Q: What surface does the binder cover on this target, a putative carbon-nitrogen hydrolase from Pseudomonas?

Target sequence: MPPAVFAAAQCAIRDGDIPANLALHLAFMRQAHEQGVDLLLFPELSLTGYAPAVSSGLAQDLDTPLLAPLRQLAQAAGMTTVVGMPLRVPGQDKPRIAACILHPDGSIAAYTKQHLHTGEDMFFSAGSGGELLSVAGLSVALSVCADFSHPEHAAQAAQRGAQVYATGVLIGEGGYPADSALLQGHAQRHAMAVLMANHGGTTGGWAAAGRSAFWDEQGRCVAAASGSGNRLLVVSGQAGEWRGHEVFVPLGVAESA

Starting binder, a 94-residue minibinder: GRFRFRRRGDDGKYSKEEVEDILEIFAELMEDFGKDLDDEFFKFLRELLKEFLKDYEGNEDFREIYDVVNSDDFDVDDLADALSKFKDDRRRRR

This is the structural model for those sequences.
């Protein structure tokens, strides 16, 4: 089996600023392509920011023109890309929190968050999840933030044959120890790799911890971003032989020397 | 040397540095993918660039790009050339 390359796009988005967030998504996708990434995972609600009242008011249909440039780039790069977006539900006022899957063949699908965090139910409705993905020969289950706090969610992913549990989240400094321990436990308990993509900045008033991370099938943290800020965490390999590194995502401002 | 997307300036406009960063992103995108992306992508890119440049009419550093995206005769090759020139000029100043 050729090695798989997965990445977490630890982006520092701007709440409600769709043009800036689109530019940032495109920058991460370009960098991921340069790294040979097969699956690029953005954090929860990456397109709009987390602020639930604002993001729910920006809900989109799955075929929204806002995703069009990202869909075209995912196709051109041959890279499965998962973007966080509020998804409109026909006939309902409350949208769902979606992980939108932009396939390399140009098609699109959605995973919808099954377990809402406290307070989100005022603005969002719970979804029904989604199908496993097949990326670079590996079965991938998606998860959105609070989904991973429910032990049965990861257990069901493993029972369905997921080899990687990929979760887009918003985790702050205070919650990071407990949440990273839960994710590590999922990896170890189910012999299932875990990829976590966290926000790199403040969204919805929450200062995200960053430190996106990957745990292998034995629960070993193979790679983690060194802090907050715009970082691409890249991991490559196959079961039992994962390696990783972080890459700064240049937005034209270089870290000189 | 820390880099990040931060907040807008005092009047809600993108800072000059933010615009420069964004223009370089798009220059690199066009360099890497320009032949693989279609007209609909570039129409969308044009609209994004118009948004980033709306408060910078007359700015000498952005003038060529500003004029291309706001031209009635918008041309993707002109945009690619303007962005490439901007990226080269910016990197020479570092």
């Amino acid at each position: 089996m050729p090695p798989a390359v997965f990445a977490a796009a630890q982006c520092a988005i701007r709440d409600g600023d769709i043009p800036a967030n689109l530019a940032l998504h495109l920058a991460f996708m370009r960098q991921a392509h340069e790294q040979g990434v097969d699956l690029l995972l953005f954090p929860e609600l990456s397109l709009t920011g987390y602020a639930p009242a604002v993001s729910s008011g920006l809900a989109q249909d799955l075929d929204t023109p806002l995703l069009a440039p990202l869909r075209q780039l995912a196709q051109a790069a041959g890279m499965t890309t998962v973007v966080g977006m509020p998804l409109r539900v026909p006939g309902q006022d409350k949208p769902r929190i979606a992980a939108c899957i932009l396939h390399p063949d140009g098609s699109i699908a959605a995973y919808t968050k099954q377990h809402l965090h406290t307070g989100e139910d005022m603005f969002f409705s719970a979804g029904s999840g989604g199908e496993l993905l097949s990326v670079a020969g590996l079965s991938v289950a998606l998860s959105v933030c609070a989904d991973f706090s429910h032990p049965e969610h990861a257990a069901q992913a493993a029972q369905r044959g997921a080899q990687v549990y990929a979760t887009g989240v918003l985790i702050g400094e205070g919650g990071y120890p407990a949440d990273s321990a839960l994710l590590q436990g999922h990896a170890q308990r189910h012999a299932m790799a875990v990829l976590m993509a966290n926000h790199g900045g403040t969204t919805g008033g929450w200062a995200a911890a960053g430190r996106s991370a990957f745990w292998d099938e034995q629960g070993r943290c193979v790679a983690a971003a060194s802090g907050s800020g715009n970082r691409l965490l890249v991991v490559s390999g196959q079961a039992g032989e994962w390696r990783g590194h972080e890459v700064f995502v240049p937005l034209g401002v270089a870290e000189s020397a | 040397g820390r880099f990040r997307f931060r907040r807008r300036g005092d009047d809600g406009k993108y800072s000059k540095e933010e615009v420069e960063d964004i223009l370089e992103i798009f220059a690199e995108l066009m360099e890497d993918f320009g032949k693989d992306l279609d007209d609909e992508f570039f129409k969308f890119l044009r609209e994004l660039l118009k948004e980033f440049l709306k408060d910078y009419e007359g700015n000498e550093d952005f003038r060529e790009i500003y004029d291309v995206v706001n031209s009635d005769d918008f041309d993707v090759d002109d945009l690619a050339d303007a962005l490439s020139k901007f990226k080269d000029d910016r990197r020479r100043r570092r």

A: It covers two neighboring helices rich in alanine, leucine and proline. One carries P19, A23, L26, R30 and H33, and the other P69, Q72, L73 and A76. Loops bearing R14, D17 and L251 flank them. The binder meets this surface mainly with its second and third helices and nearby loops. The structures here are modeled, and every effect on binding is a prediction, not a measurement.

Q: What does R4→I + I25→V do to the binder?

A: It is predicted to improve binding, so both mutations carry forward. In helix 2, V25 rests against the target's A27 as isoleucine did, with one carbon fewer. Position 4, in helix 1, makes no lasting contact with either side chain. The contacts don't explain the gain.

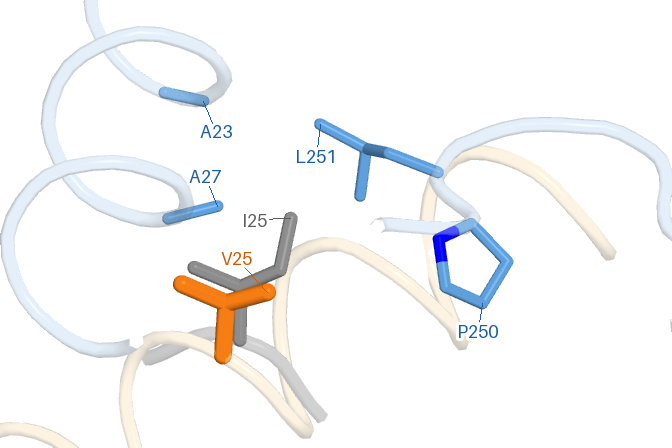
I25→V near the target's A23, A27 and L251, with the old side chain gray, the new one orange and target residues blue. The close-ups each come from a single predicted structure, whose polar contacts are dashed; only those that persist from model to model count as bonds in the text.

Q: And F5→K + F44→V on top of that?

A: Predicted affinity increases, making this the best design so far. F5 lay against the target's P19, whereas lysine has no stable partner. In helix 3, F44 touched the target's L22 and P69, and valine keeps only P69. The binder shifts, and the backbone of its D38 gains a hydrogen bond to the target's Q72. Removing two bulky rings may let it settle better, though neither mutation can be credited alone.

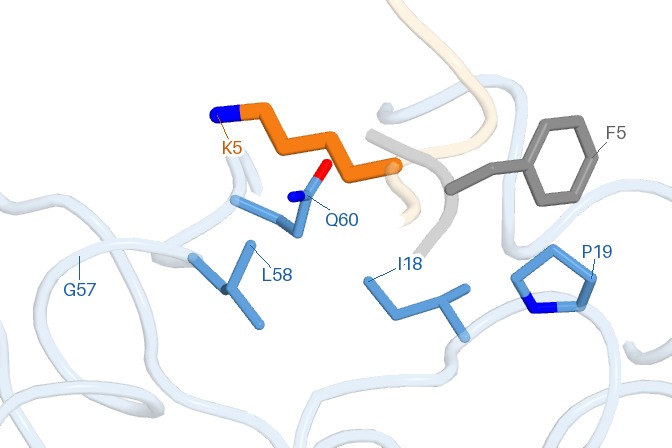
F5→K beside the target's I18, P19 and Q60.

Q: How does K5→W + L29→I compare?

A: Predicted binding is essentially unchanged, and the mutant is set aside. W5 reaches the target's I18, P19 and L66 and forms a backbone hydrogen bond with I18, while the binder's I4 backbone bonds to the target's Q60. In helix 2, I29 keeps leucine's contacts with the target's L26, R30 and L73. Extra contacts need not bring a net gain.

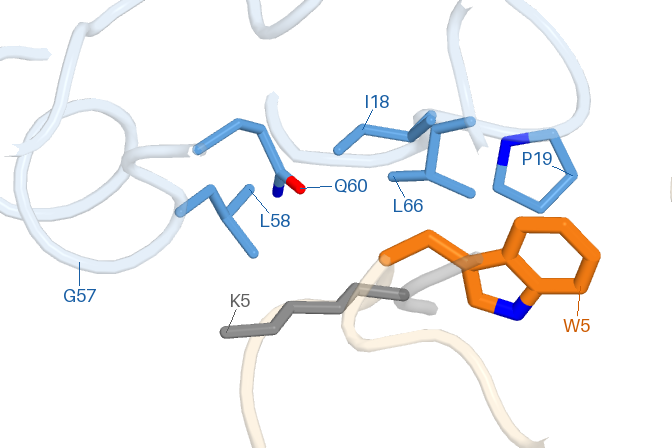
K5→W with the target's I18, P19, Q60 and L66.

Q: What about D11→S + D21→T + L29→Y?

A: This mutant is expected to be a much weaker binder. Loop position 11 stays off the target, and T21 touches the target's L251 as aspartate did. Y29 keeps the target's L26 and L73 but loses R30. The binder moves, and although its F26 gains the target's L26, its F33 leaves A77 and its L37 leaves Q72. A plausible reading is that tyrosine is too large for this spot and displaces its neighbors.

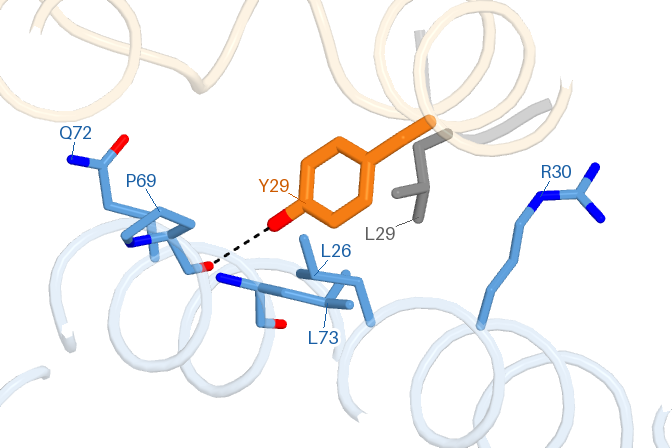
L29→Y among the target's L26, R30 and L73.

Q: Where does E51→V + N70→F land?

A: It scores about level with the best design so far, which stays in place. V51 in helix 3 sits against the target's P19 just as glutamate did, suggesting that this contact needs no charge. Position 70 in helix 4 engages the target in neither form.

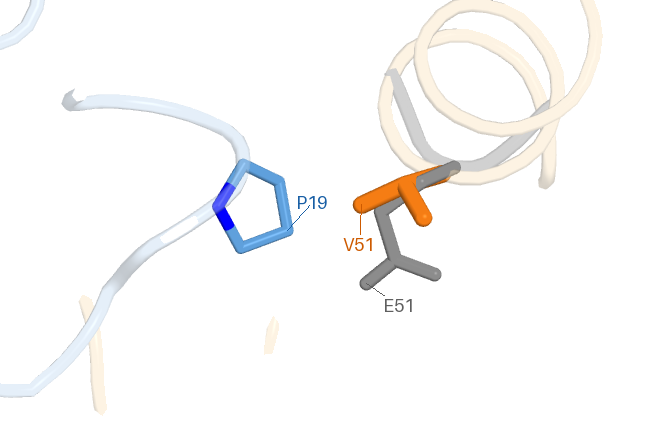
E51→V next to the target's P19.

Q: What happens with R6→F + D32→E + D36→E?

A: The predicted effect is negative. In helix 1, F6 meets the target's P19 and L66, where arginine had no regular contact. In helix 2, D32 sat near the target's like-charged E34, and E32 instead hydrogen-bonds to its H33. Position 36 only grazes the target's A76 either way. These changes look harmless or helpful, so they leave the decline unexplained.

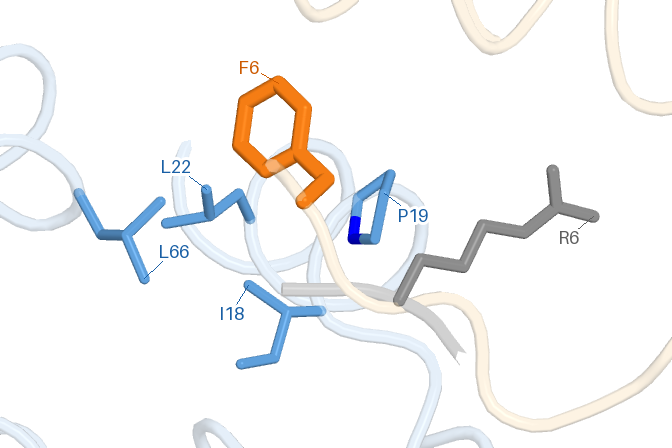
R6→F near the target's P19 and L66, with the old binder superimposed on the new pose.

Q: And K5→Y + F33→N?

A: Predicted affinity decreases sharply. Y5, like lysine, finds no lasting partner. The binder's F33, in helix 2, spanned the target's H33, L73, A76 and A77, while asparagine merely brushes L73 and A76. A small polar amide is a poor cover for this largely nonpolar patch, so losing the ring is the likelier cause.

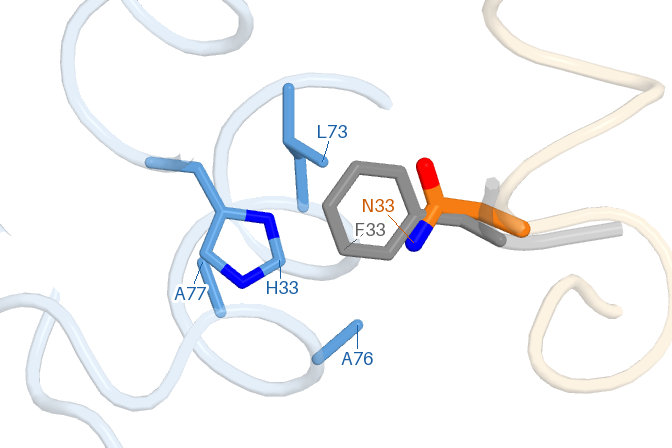
F33→N facing the target's H33, L73, A76 and A77.

Q: How does K5→L + D36→F + D38→N fare?

A: It scores below the best design so far. L5 gains contact with the target's P19, and F36 skims its A76 as aspartate did. N38, in the loop before helix 3, keeps the hydrogen bonds to the target's Q72 and also leans against it. The contacts offer no clear cause, though exposing a greasy ring or removing charges might carry a cost.

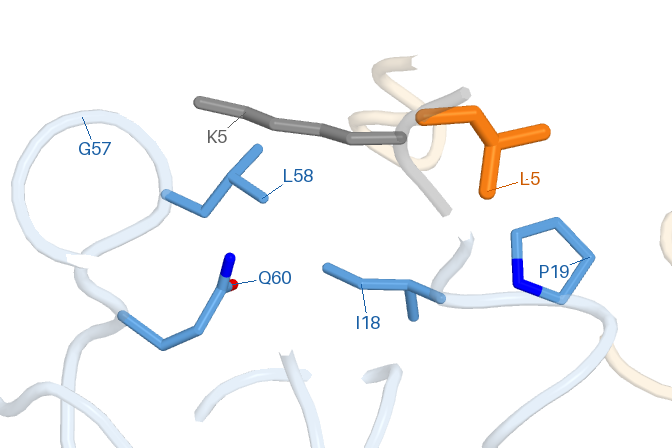
K5→L beside the target's I18, P19 and Q60.

Q: What comes of F33→L + L48→R?

A: It is predicted to impair binding severely, and the complex cannot be modeled reliably, so the new contacts are unknown. Leucine offers less surface than F33 spread over the target's H33, L73, A76 and A77. Arginine brings a charge into helix 3 where L48 lay against the target's nonpolar P19 and L22. Either change could be responsible.

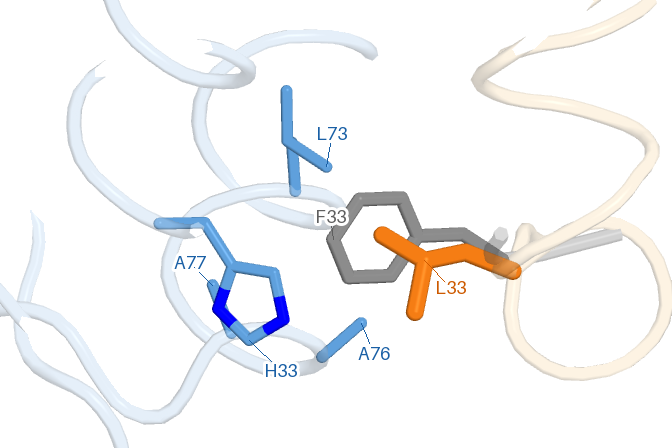
F33→L by the target's H33, L73, A76 and A77, with the mutant superimposed on the earlier design's pose.

Q: What about E40→F + F41→M in helix 3?

A: The mutant scores far below the best design so far. F40 touches the target's A68 as glutamate did, and M41 keeps phenylalanine's partners, P69 and Q72. Farther off, the binder's I22 loses the target's A23. Flexible methionine may fit against proline less snugly than a flat ring, but such similar contacts say little about so large a drop.

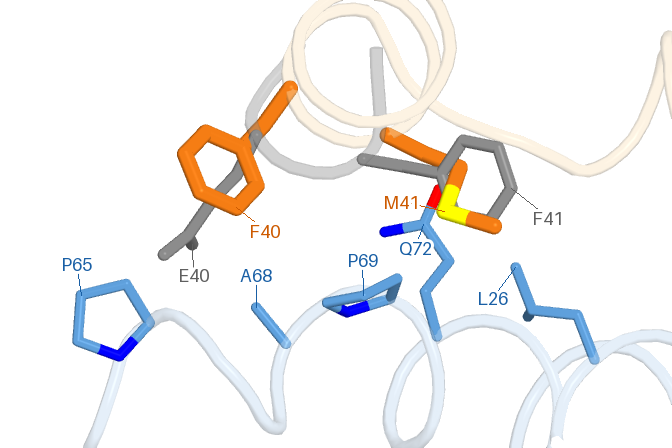
E40→F + F41→M with the target's A68, P69 and Q72.

Q: And F3→Q + D11→E + L48→F?

A: The predicted effect is strongly negative. Positions 3 and 11 have no persistent target contact before or after. F48 keeps the target's P19 and L22 and adds L66, while the binder shifts and its V25 reaches the target's L251. The larger ring may push the binder out of a better fit, although F3→Q could also disturb the binder's own fold.

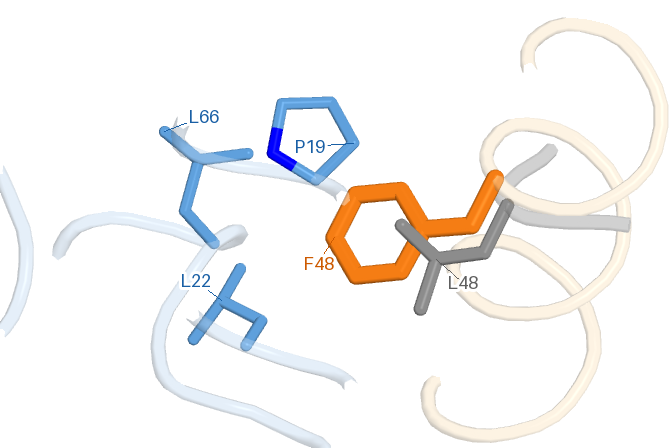
L48→F against the target's P19, L22 and L66.

Q: What does D38→E + F41→Q give?

A: A far weaker binder is expected, and its position on the target is too uncertain to read contacts from. D38 hydrogen-bonded to the target's Q72, and F41 covered P69 and Q72. Lengthening the acid could upset the bonding geometry, and polar glutamine is a poor substitute for a ring against proline. The two effects can't be separated.

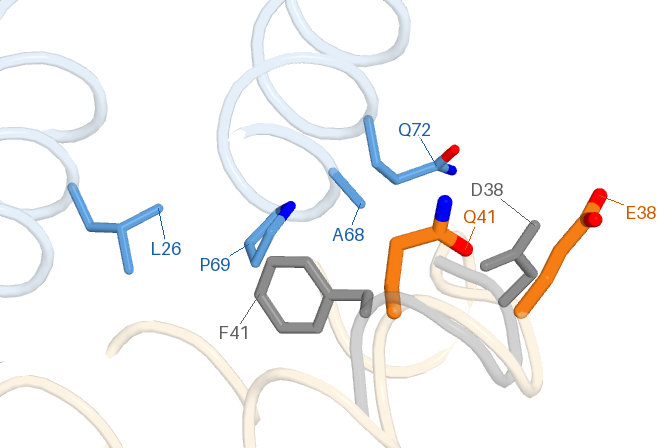
D38→E + F41→Q near the target's A68, P69 and Q72.

Q: How about R2→L + M30→L + L37→F?

A: This is expected to be a stronger binder, and it becomes the best design so far. Binder positions 2 and 30 stay out of regular contact with the target. In the loop, L37 touched only the target's Q72, whereas F37 also reaches L73. The binder's F26 gains the target's L26, and its D36 settles onto A76. The ring probably fills spare room, though the other mutations may help through the fold.

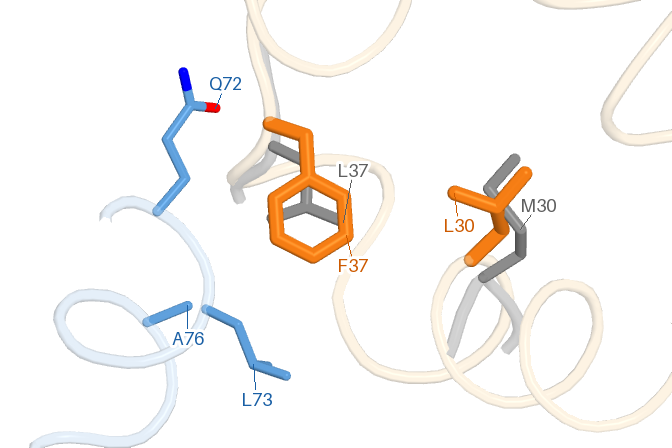
L37→F + M30→L with the target's Q72, L73 and A76.

Q: From there, what does L29→F + F37→A do?

A: Predicted affinity decreases steeply. F29 holds the target's L26 and L73 but loses R30, as tyrosine did. A37 gives up L73 and hardly reaches Q72. The binder's E40 and V44 gain the target's P65, but its F33, D36 and F52 lose A77, A76 and A23, respectively. Crowding at 29 and a gap at 37 may both contribute.

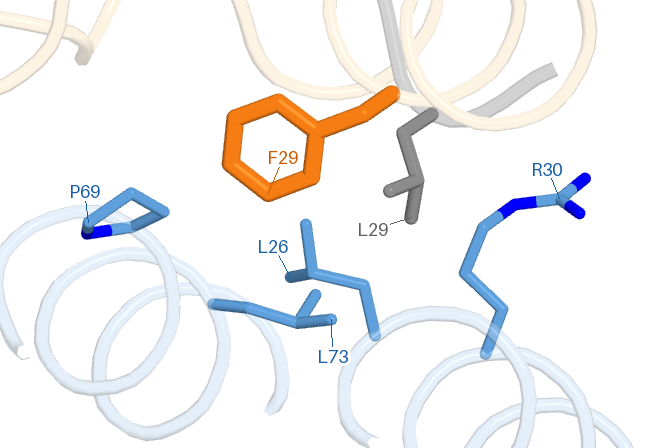
L29→F among the target's L26, R30 and L73.

Q: Which design is best overall?

A: The one carrying R2→L + R4→I + F5→K + I25→V + M30→L + L37→F + F44→V. It is predicted to bind far better than the starting design, and its interface is modeled with confidence.

Final sequence: GLFIKRRRGDDGKYSKEEVEDILEVFAELLEDFGKDFDDEFFKVLRELLKEFLKDYEGNEDFREIYDVVNSDDFDVDDLADALSKFKDDRRRRR

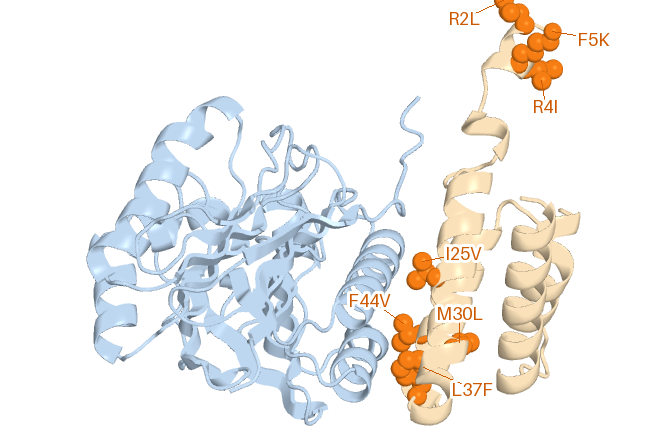
The whole final complex, with the target pale blue, the binder pale orange and side chains that differ from the start as orange spheres.

Q: So what does this target want from a binder?

A: The predictions favor nonpolar side chains of well-matched size along its two helices, though each mutant combines changes, so preferences at single positions are inferences. Phenylalanine suits binder positions 33, 37 and 41, covering the target from P69 to A77. Leucine or isoleucine suits 29, against L26, R30 and L73, and leucine suits 48, against P19 and L22. Valine suffices at 25 and 44, while the binder's F26 and F52, never varied, cover A23.

Polar contacts border this core. The binder's D38 and Y14 hydrogen-bond to the target's Q72 and D17, and its K13, E18 and E28 form salt bridges with D17, R14 and R30, respectively. Of these binder positions, only 38 is varied.

The predictions argue against aromatic rings at 29, a ring or arginine at 48, and smaller or polar replacements at 33, 37 and 41. They show no net reward for extra nonpolar contacts from positions 5 and 6, and favor a close fit across the central patch.